Scientist: The target is an archaeal DsrE family protein: MLMAGKLLVVITSGWDSFERARQGLRIARNLVKGRMVDEVGILFVGPGVTLLDTSVENYGVVERFLKELKEYGVLPRVCHGNLKVYGLENRFDKQLVVADDAATVVAEHISRGFTIATF

The starting binder is a nanobody, numbered sequentially along its chain: EVQLVESGGGVVQPGGSLRLSCAASGFTFSRYVMYWYRQAAGIERELIASIFRDIPLYYVDSVKGRFTISRDNSENTMYLQMNSLRAEDTGLYYCARGRYPGPTYSSDIEKLAEYWGQGTLVTVSS

Folding the sequences together gives this model.
Amino acid sequence: MLMAGKLLVVITSGWDSFERARQGLRIARNLVKGRMVDEVGILFVGPGVTLLDTSVENYGVVERFLKELKEYGVLPRVCHGNLKVYGLENRFDKQLVVADDAATVVAEHISRGFTIATF
Amino acid sequence: EVQLVESGGGVVQPGGSLRLSCAASGFTFSRYVMYWYRQAAGIERELIASIFRDIPLYYVDSVKGRFTISRDNSENTMYLQMNSLRAEDTGLYYCARGRYPGPTYSSDIEKLAEYWGQGTLVTVSS
């Protein structure tokens, strides 16, 4: 019996390692568009939250991924505490990403048997 | 115990409007995606809209621009504003709660939701 899986993509890399973060976003988007797994979630933590700063010149690259994901009903969560640390509480698009408690998000996914991959 | 109670259905002429409500209890409302489904006679249930917190996630193409999903998490109530109603919108409208917390992609649309209300009937006829 073949069983498809459940993946939580945790984006930890910021702009100084953007290619790593971009691969995580690309994989999540492609899995969703291709319906290749049962479930996909996305969480931004640490330096990864800086990718969500709408004032950054290259934000449009990230925004494109987020809009594609939303078309499939995926709303990434972002660590509230890390948004505060980076001063981004009022600089992310609340229609594309939802602030939440990162530990709670991870616990919800662990309890449901998600594989967690960090980028 | 999870309970979902729909209201606001009725008979309306084509072009008219209705607002459906779904009162929810027995769970932490803000942690779950909420859904509206509809079912016409002899047809399988169709997902028509979904929402997480205040963010609409999905509308089926046939209702885009005409229907608006919303929710008031402080009152544990979800709404569906239906404008420009057409005969093909006739059916039994169900609210439903996601099976698990969080707005996570699932490839199985029919297994997105678990707990269901009894439905409220919408009839669009001239």
């Amino acid at each position: 019996m073949l069983m498809a899986g459940k993946l939580l993509v945790v984006i930890t890399s910021g702009w100084d390692s953007f290619e790593r973060a971009r691969q995580g976003l690309r994989i999540a988007r492609n899995l969703v568009k291709g319906r290749m797994v049962d479930e996909v979630g996305i969480l931004f933590v640490g330096p990864g939250v800086t990718l969500l700063d709408t004032s950054v010149e290259n934000y449009g690259v990230v925004e494109r991924f987020l809009k594609e994901l939303k078309e499939y009903g995926v709303l990434p969560r972002v660590c509230h505490g890390n948004l505060k640390v980076y001063g981004l509480e009022n600089r992310f698009d609340k229609q594309l990403v939802v602030a939440d408690d990162a530990a709670t998000v991870v616990a919800e996914h662990i309890s449901r048997g998600f594989t967690i991959a960090t980028f | 115990e999870v309970q979902l109670v729909e209201s606001g259905g009725g008979v309306v002429q084509p072009g008219g409007s209705l607002r459906l409500s779904c009162a929810a209890s027995g769970f932490t409302f803000s942690r779950y995606v909420m859904y509206w489904y509809r079912q016409a006679a002899g047809i399988e249930r169709e997902l028509i809209a979904s929402i997480f917190r205040d963010i609409p996630l999905y509308y089926v193409d046939s209702v885009k621009g005409r229907f608006t999903i919303s929710r008031d998490n402080s009152e544990n109530t979800m709404y569906l504003q239906m404008n420009s109603l057409r005969a093909e919108d006739t059916g039994l409208y169900y609210c439903a709660r996601g099976r698990y917390p969080g707005p996570t992609y699932s490839s199985d649309i029919e297994k997105l939701a678990e707990y269901w209300g009894q439905g409220t009937l919408v009839t669009v006829s001239s």

How does it sit?

Colleague: Every structure and binding outcome here is computed, not measured. In CDR1, R31 forms salt bridges with target D100 and E108. CDR2 covers target L75 and V98, while its R53 pairs with target D100. CDR3 runs alongside target residues 38 to 40, making backbone hydrogen bonds. This design is the current lead.

Scientist: What happens to binding in the R31F and Y105V variant?

Colleague: It is predicted to go down. Phenylalanine cannot form binder R31's salt bridges, and valine is much smaller than binder Y105, which rests against target V32, E39, V40 and V74. Either loss could matter, but the variant has no reliable pose.

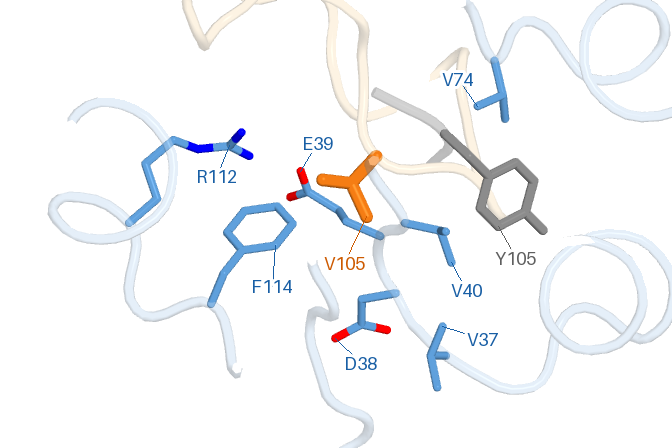
Y105V overlaid on the earlier pose, with the old side chain gray, the new one orange, and target residues including E39, V40 and V74 blue. Each close-up shows one of several predicted models, with close polar atoms joined by dashes; the description keeps to bonds found in a majority of the models.

Scientist: Could P103T with Y105Q cost the binder some of its grip?

Colleague: Yes, the predicted grip loosens. Binder P103 lies against target L75 and R77. Threonine relaxes proline's backbone constraint, while glutamine offers a polar amide to the target's valines. Both are plausible costs, though the new contacts are uncertain.

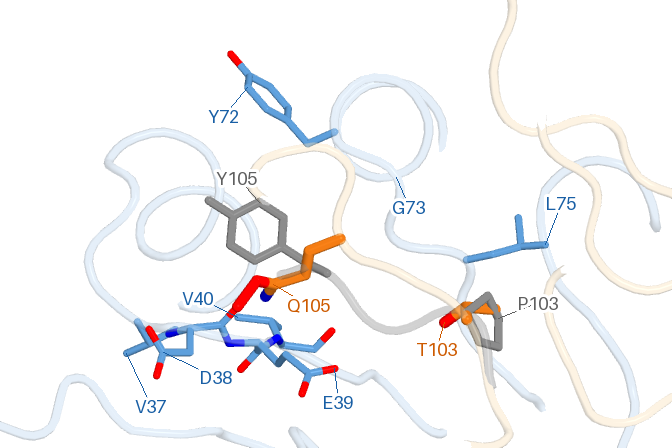
Y105Q and P103T with target E39, V40, Y72 and L75.

Scientist: Assess whether L57N with Y105E damages binding.

Colleague: It does; modelled binding suffers. Binder L57 touches target L75, so both edits put polar groups where hydrophobic contacts were. Stripping water from those groups may be costly, but no dependable placement emerges to check that.

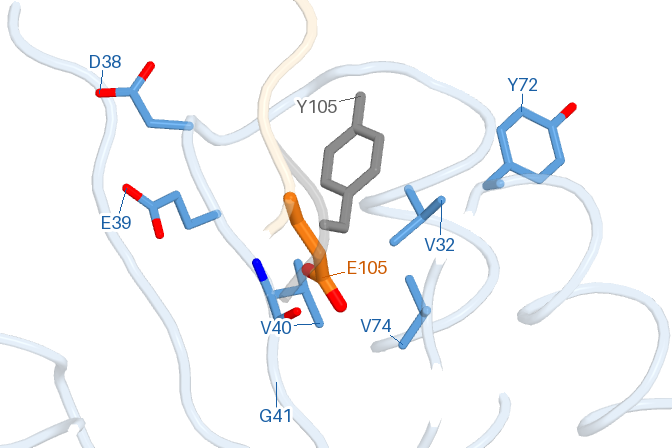
Y105E overlaid on the earlier pose, near target V32, V40 and V74.

Scientist: Is the G102R and T104F variant worse at binding than the current lead?

Colleague: Yes, it is predicted to be worse. Binder G102 only grazes target R77, and binder T104 sits against target V40. The new arrangement is unclear, but both replacements may crowd the loop, and arginine brings positive charge near target R77.

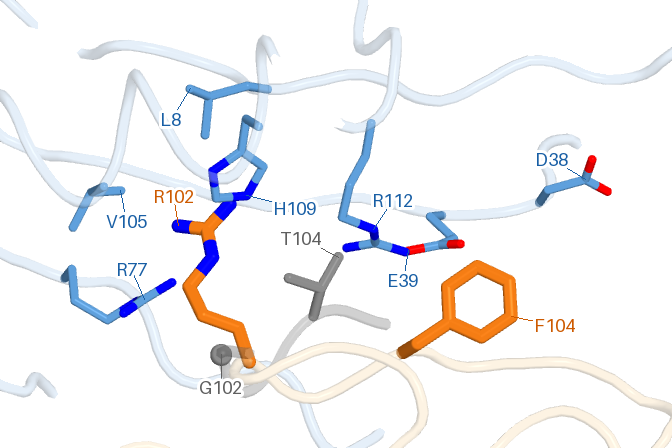
T104F and G102R overlaid on the earlier pose, near target E39, R77 and H109.

Scientist: Which direction does binding move with R31H, Y100E and P103Y?

Colleague: Downward, by prediction. Mostly neutral histidine is a poor substitute in binder R31's salt bridges. The binder also gives up the Y100 ring that leans on target R112, and adds bulk at 103. Without a settled pose, the cause stays open.

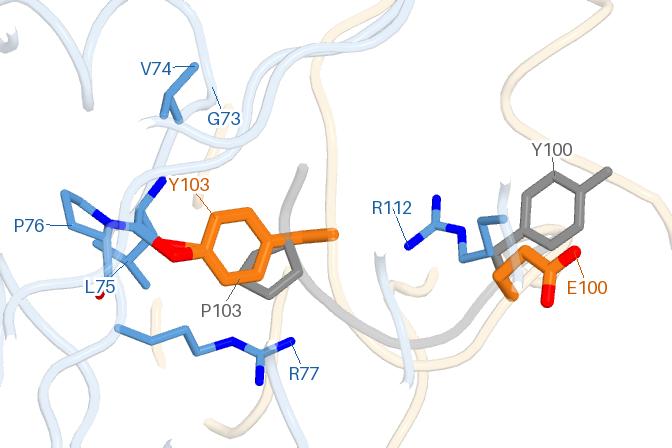
P103Y and Y100E with target L75, R77 and R112.

Scientist: Would the R31K, Y100N and Y105I variant outcompete the current lead?

Colleague: No, it is expected to lose. Lysine keeps the charge at binder 31 and isoleucine keeps 105 hydrophobic, but two aromatic rings disappear. Shape may matter as well as chemical class, although the variant cannot be placed reliably.

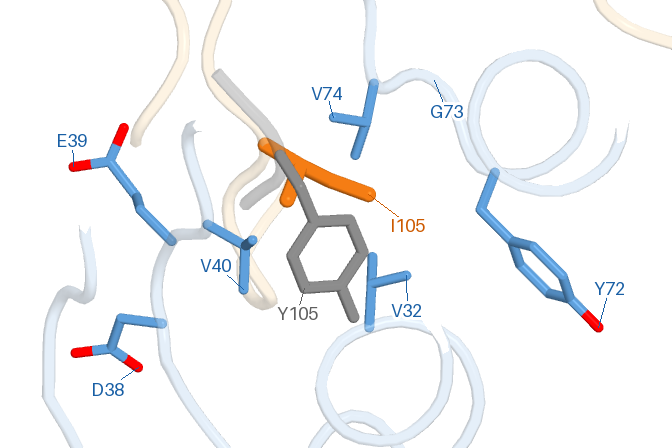
Y105I with target V32, V40, Y72 and V74.

Scientist: What happens to binding with R31W and F52M?

Colleague: The prediction is that it goes down. Tryptophan offers no charge to target D100 and E108, and flexible methionine replaces the binder ring resting on target V98. Either could weaken the interface; where they end up is uncertain.

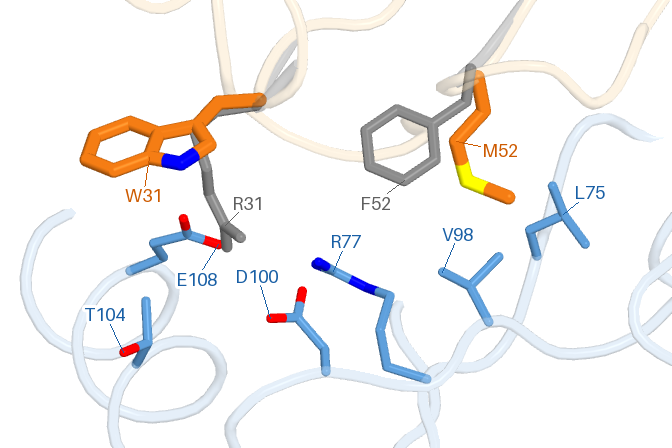
R31W and F52M overlaid on the earlier pose, near target V98, D100 and E108.

Scientist: Could I55T, G102Y and Y105M cost the binder some grip?

Colleague: Yes, the modelled grip loosens. Binder I55 contacts target L75 and Q95, and threonine offers less nonpolar surface. The binder also gains a ring at 102 and loses one at 105. No trustworthy pose separates these effects.

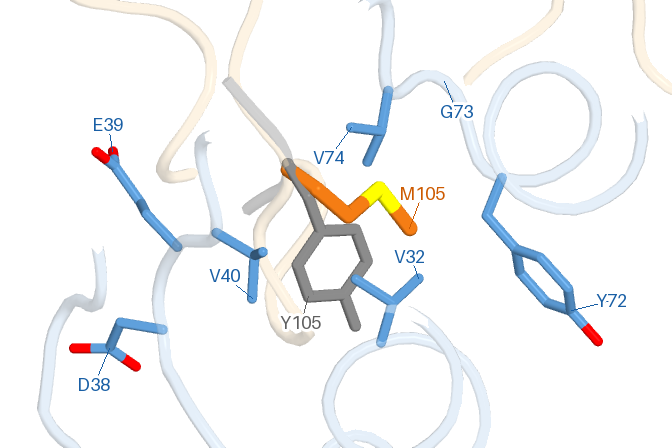
Y105M with target V32, V40, Y72 and V74.

Scientist: Assess whether Y100L with S106A damages binding.

Colleague: It does; predicted binding suffers. Binder Y100 lies against target R112, while binder S106 just brushes target D38 and E39. These modest contacts don't readily explain the drop, and the new ones are unresolved.

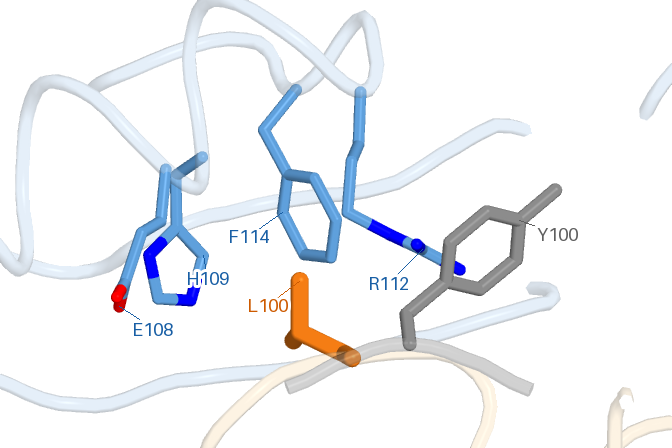
Y100L with target E108, H109, R112 and F114.

Scientist: Is the R31Y and G102D variant worse than the current lead?

Colleague: Yes, its computed binding is worse. Aspartate might pair with target R77, but no firm pose supports that. Removing binder R31's salt bridges while adding negative charge may suit the target's acidic residues poorly.

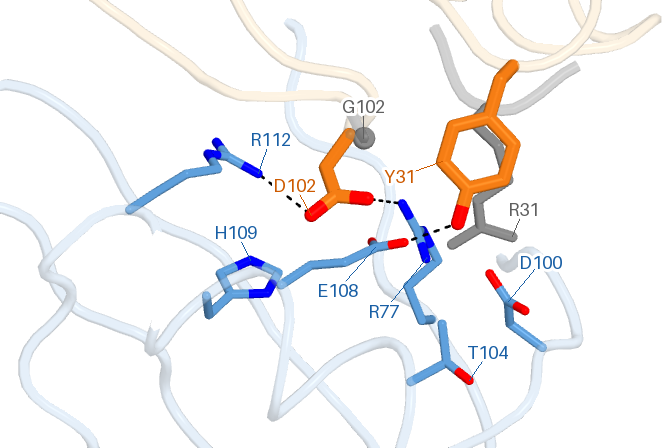
R31Y and G102D with target R77, D100 and E108.

Scientist: Which direction does binding move with S106L and S107A?

Colleague: Upward in the prediction, making this the current lead. Binder L106 rests on target E39, which serine hardly reached. Binder A107 keeps the backbone bond with target D38, now nestles against that residue, and adds a hydrogen bond from its backbone to target R35.

Nearby, binder P103 gains a backbone bond with target L75, and binder T104 meets target G41. Together, the two nonpolar replacements seem to seat the loop more closely.

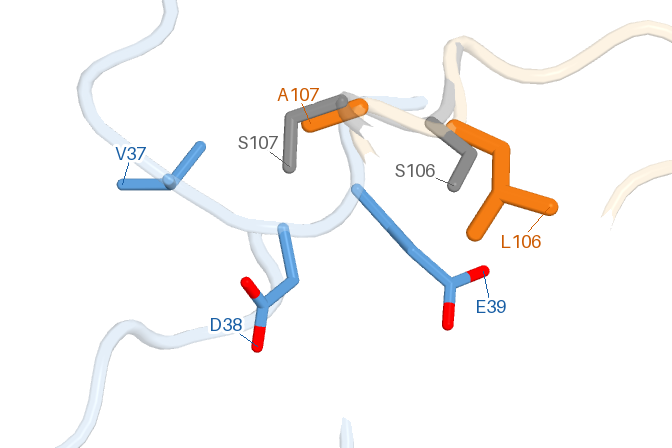
S107A and S106L with target V37, D38 and E39.

Scientist: Would a variant adding G102Y and T104Y outcompete the current lead?

Colleague: No, it is predicted to lose by a wide margin. In the lead, binder T104 fits against target V40, G41 and H109, while binder G102 skims target R77. Two large rings may not fit there, though their positions are uncertain.

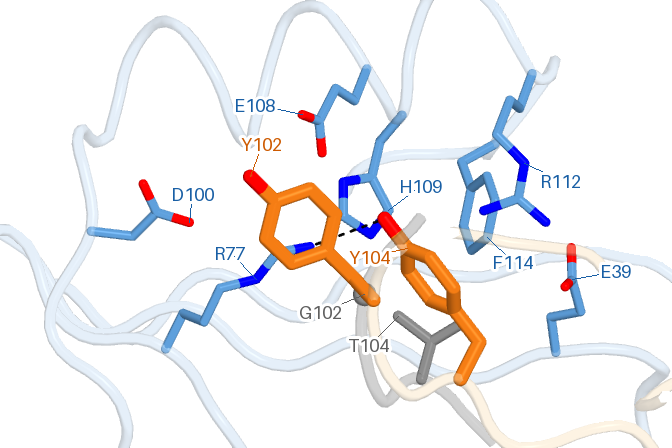
T104Y and G102Y with target E39, R77, H109 and R112.

Scientist: What happens to binding with P103L and A107Y?

Colleague: It is expected to fall sharply. Binder P103 and A107 make backbone bonds with target L75 and D38, respectively. Larger side chains could push those backbones apart, but there is no convincing pose to confirm it.

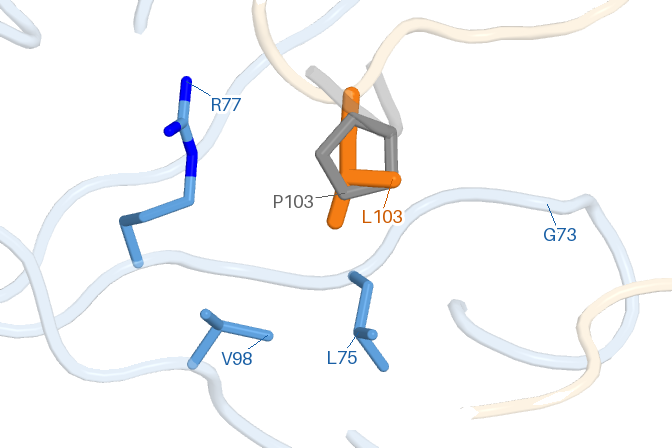
P103L with target G73, L75, R77 and V98.

Scientist: Could L57I with P103A cost the binder some grip?

Colleague: No, the predicted grip tightens, and both edits join the current lead. Binder I57 retains target L75 and also reaches G73. Binder A103 loses the contact with target R77 but keeps its packing and backbone bond with L75, so that bond doesn't require proline.

Elsewhere, binder P56's backbone hydrogen-bonds to target K70, and binder T104 both touches and hydrogen-bonds to target E39, while binder Y105 leaves target V74. The gain may come from both loops resettling.

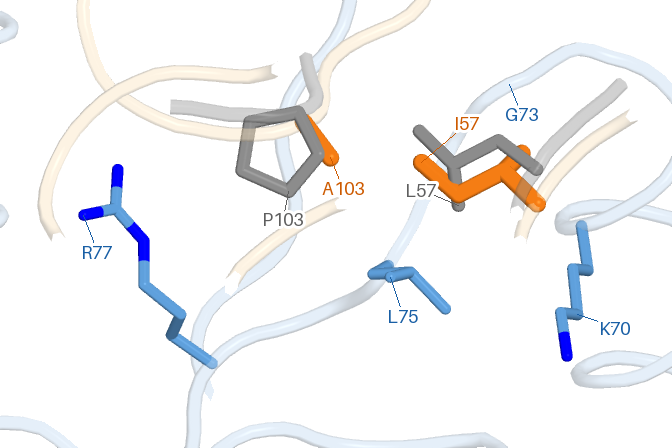
P103A and L57I with target K70, G73, L75 and R77.

Scientist: Assess whether Y100G, Y105F and I109E damage binding.

Colleague: They don't; computed binding improves, and all three enter the current lead. Binder I109 had no steady partner, whereas E109 forms a salt bridge with target R35. Binder F105 keeps tyrosine's contacts with target V32, V40 and Y72 and its backbone bond with V40, and also reaches R35.

Binder G100 all but lets go of target R112. That packing and the hydroxyl at 105 appear dispensable in this combination, though no single edit can take the credit.

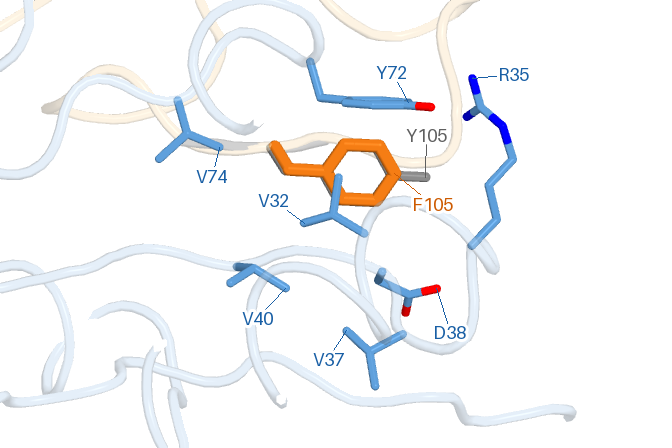
Y105F with target V32, R35, V40 and Y72.

Scientist: Which design is best overall?

Colleague: The one carrying L57I, Y100G, P103A, Y105F, S106L, S107A and I109E. Its interface is confidently modelled, and its predicted binding is far better than the start's: EVQLVESGGGVVQPGGSLRLSCAASGFTFSRYVMYWYRQAAGIERELIASIFRDIPIYYVDSVKGRFTISRDNSENTMYLQMNSLRAEDTGLYYCARGRGPGATFLADEEKLAEYWGQGTLVTVSS

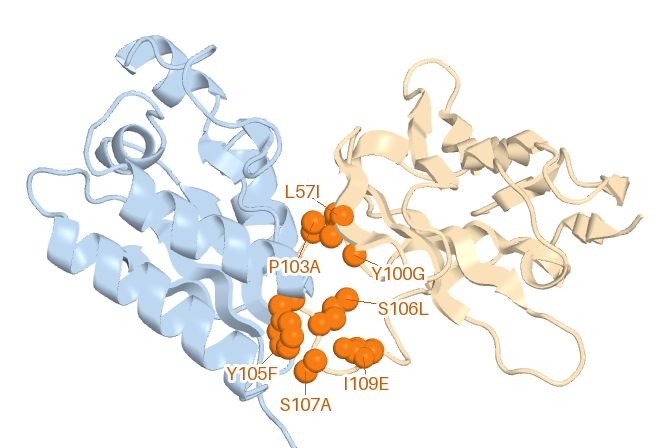
The final complex, with the target pale blue, the binder pale orange, and side chains that differ from the start as orange spheres.

Scientist: What does this target want from a binder?

Colleague: The predictions favor a close-fitting CDR3 whose backbone at 103, 105 and 107 bonds with target L75, V40 and D38. They favor small residues at binder 102, 103 and 107, threonine at 104, an aromatic ring at 105, leucine at 106, and an acid at 109 facing target R35. Hydrophobic binder residues at 52, 55 and 57 cover the patch around target L75 and V98, while arginines at 31 and 53 meet target D100, with R31 also reaching target E108.

They disfavor replacing binder R31, losing the ring at 105, making 55 or 57 polar, and adding bulk at 102 to 104 or 107. Because every variant combines edits, each of these preferences remains an inference.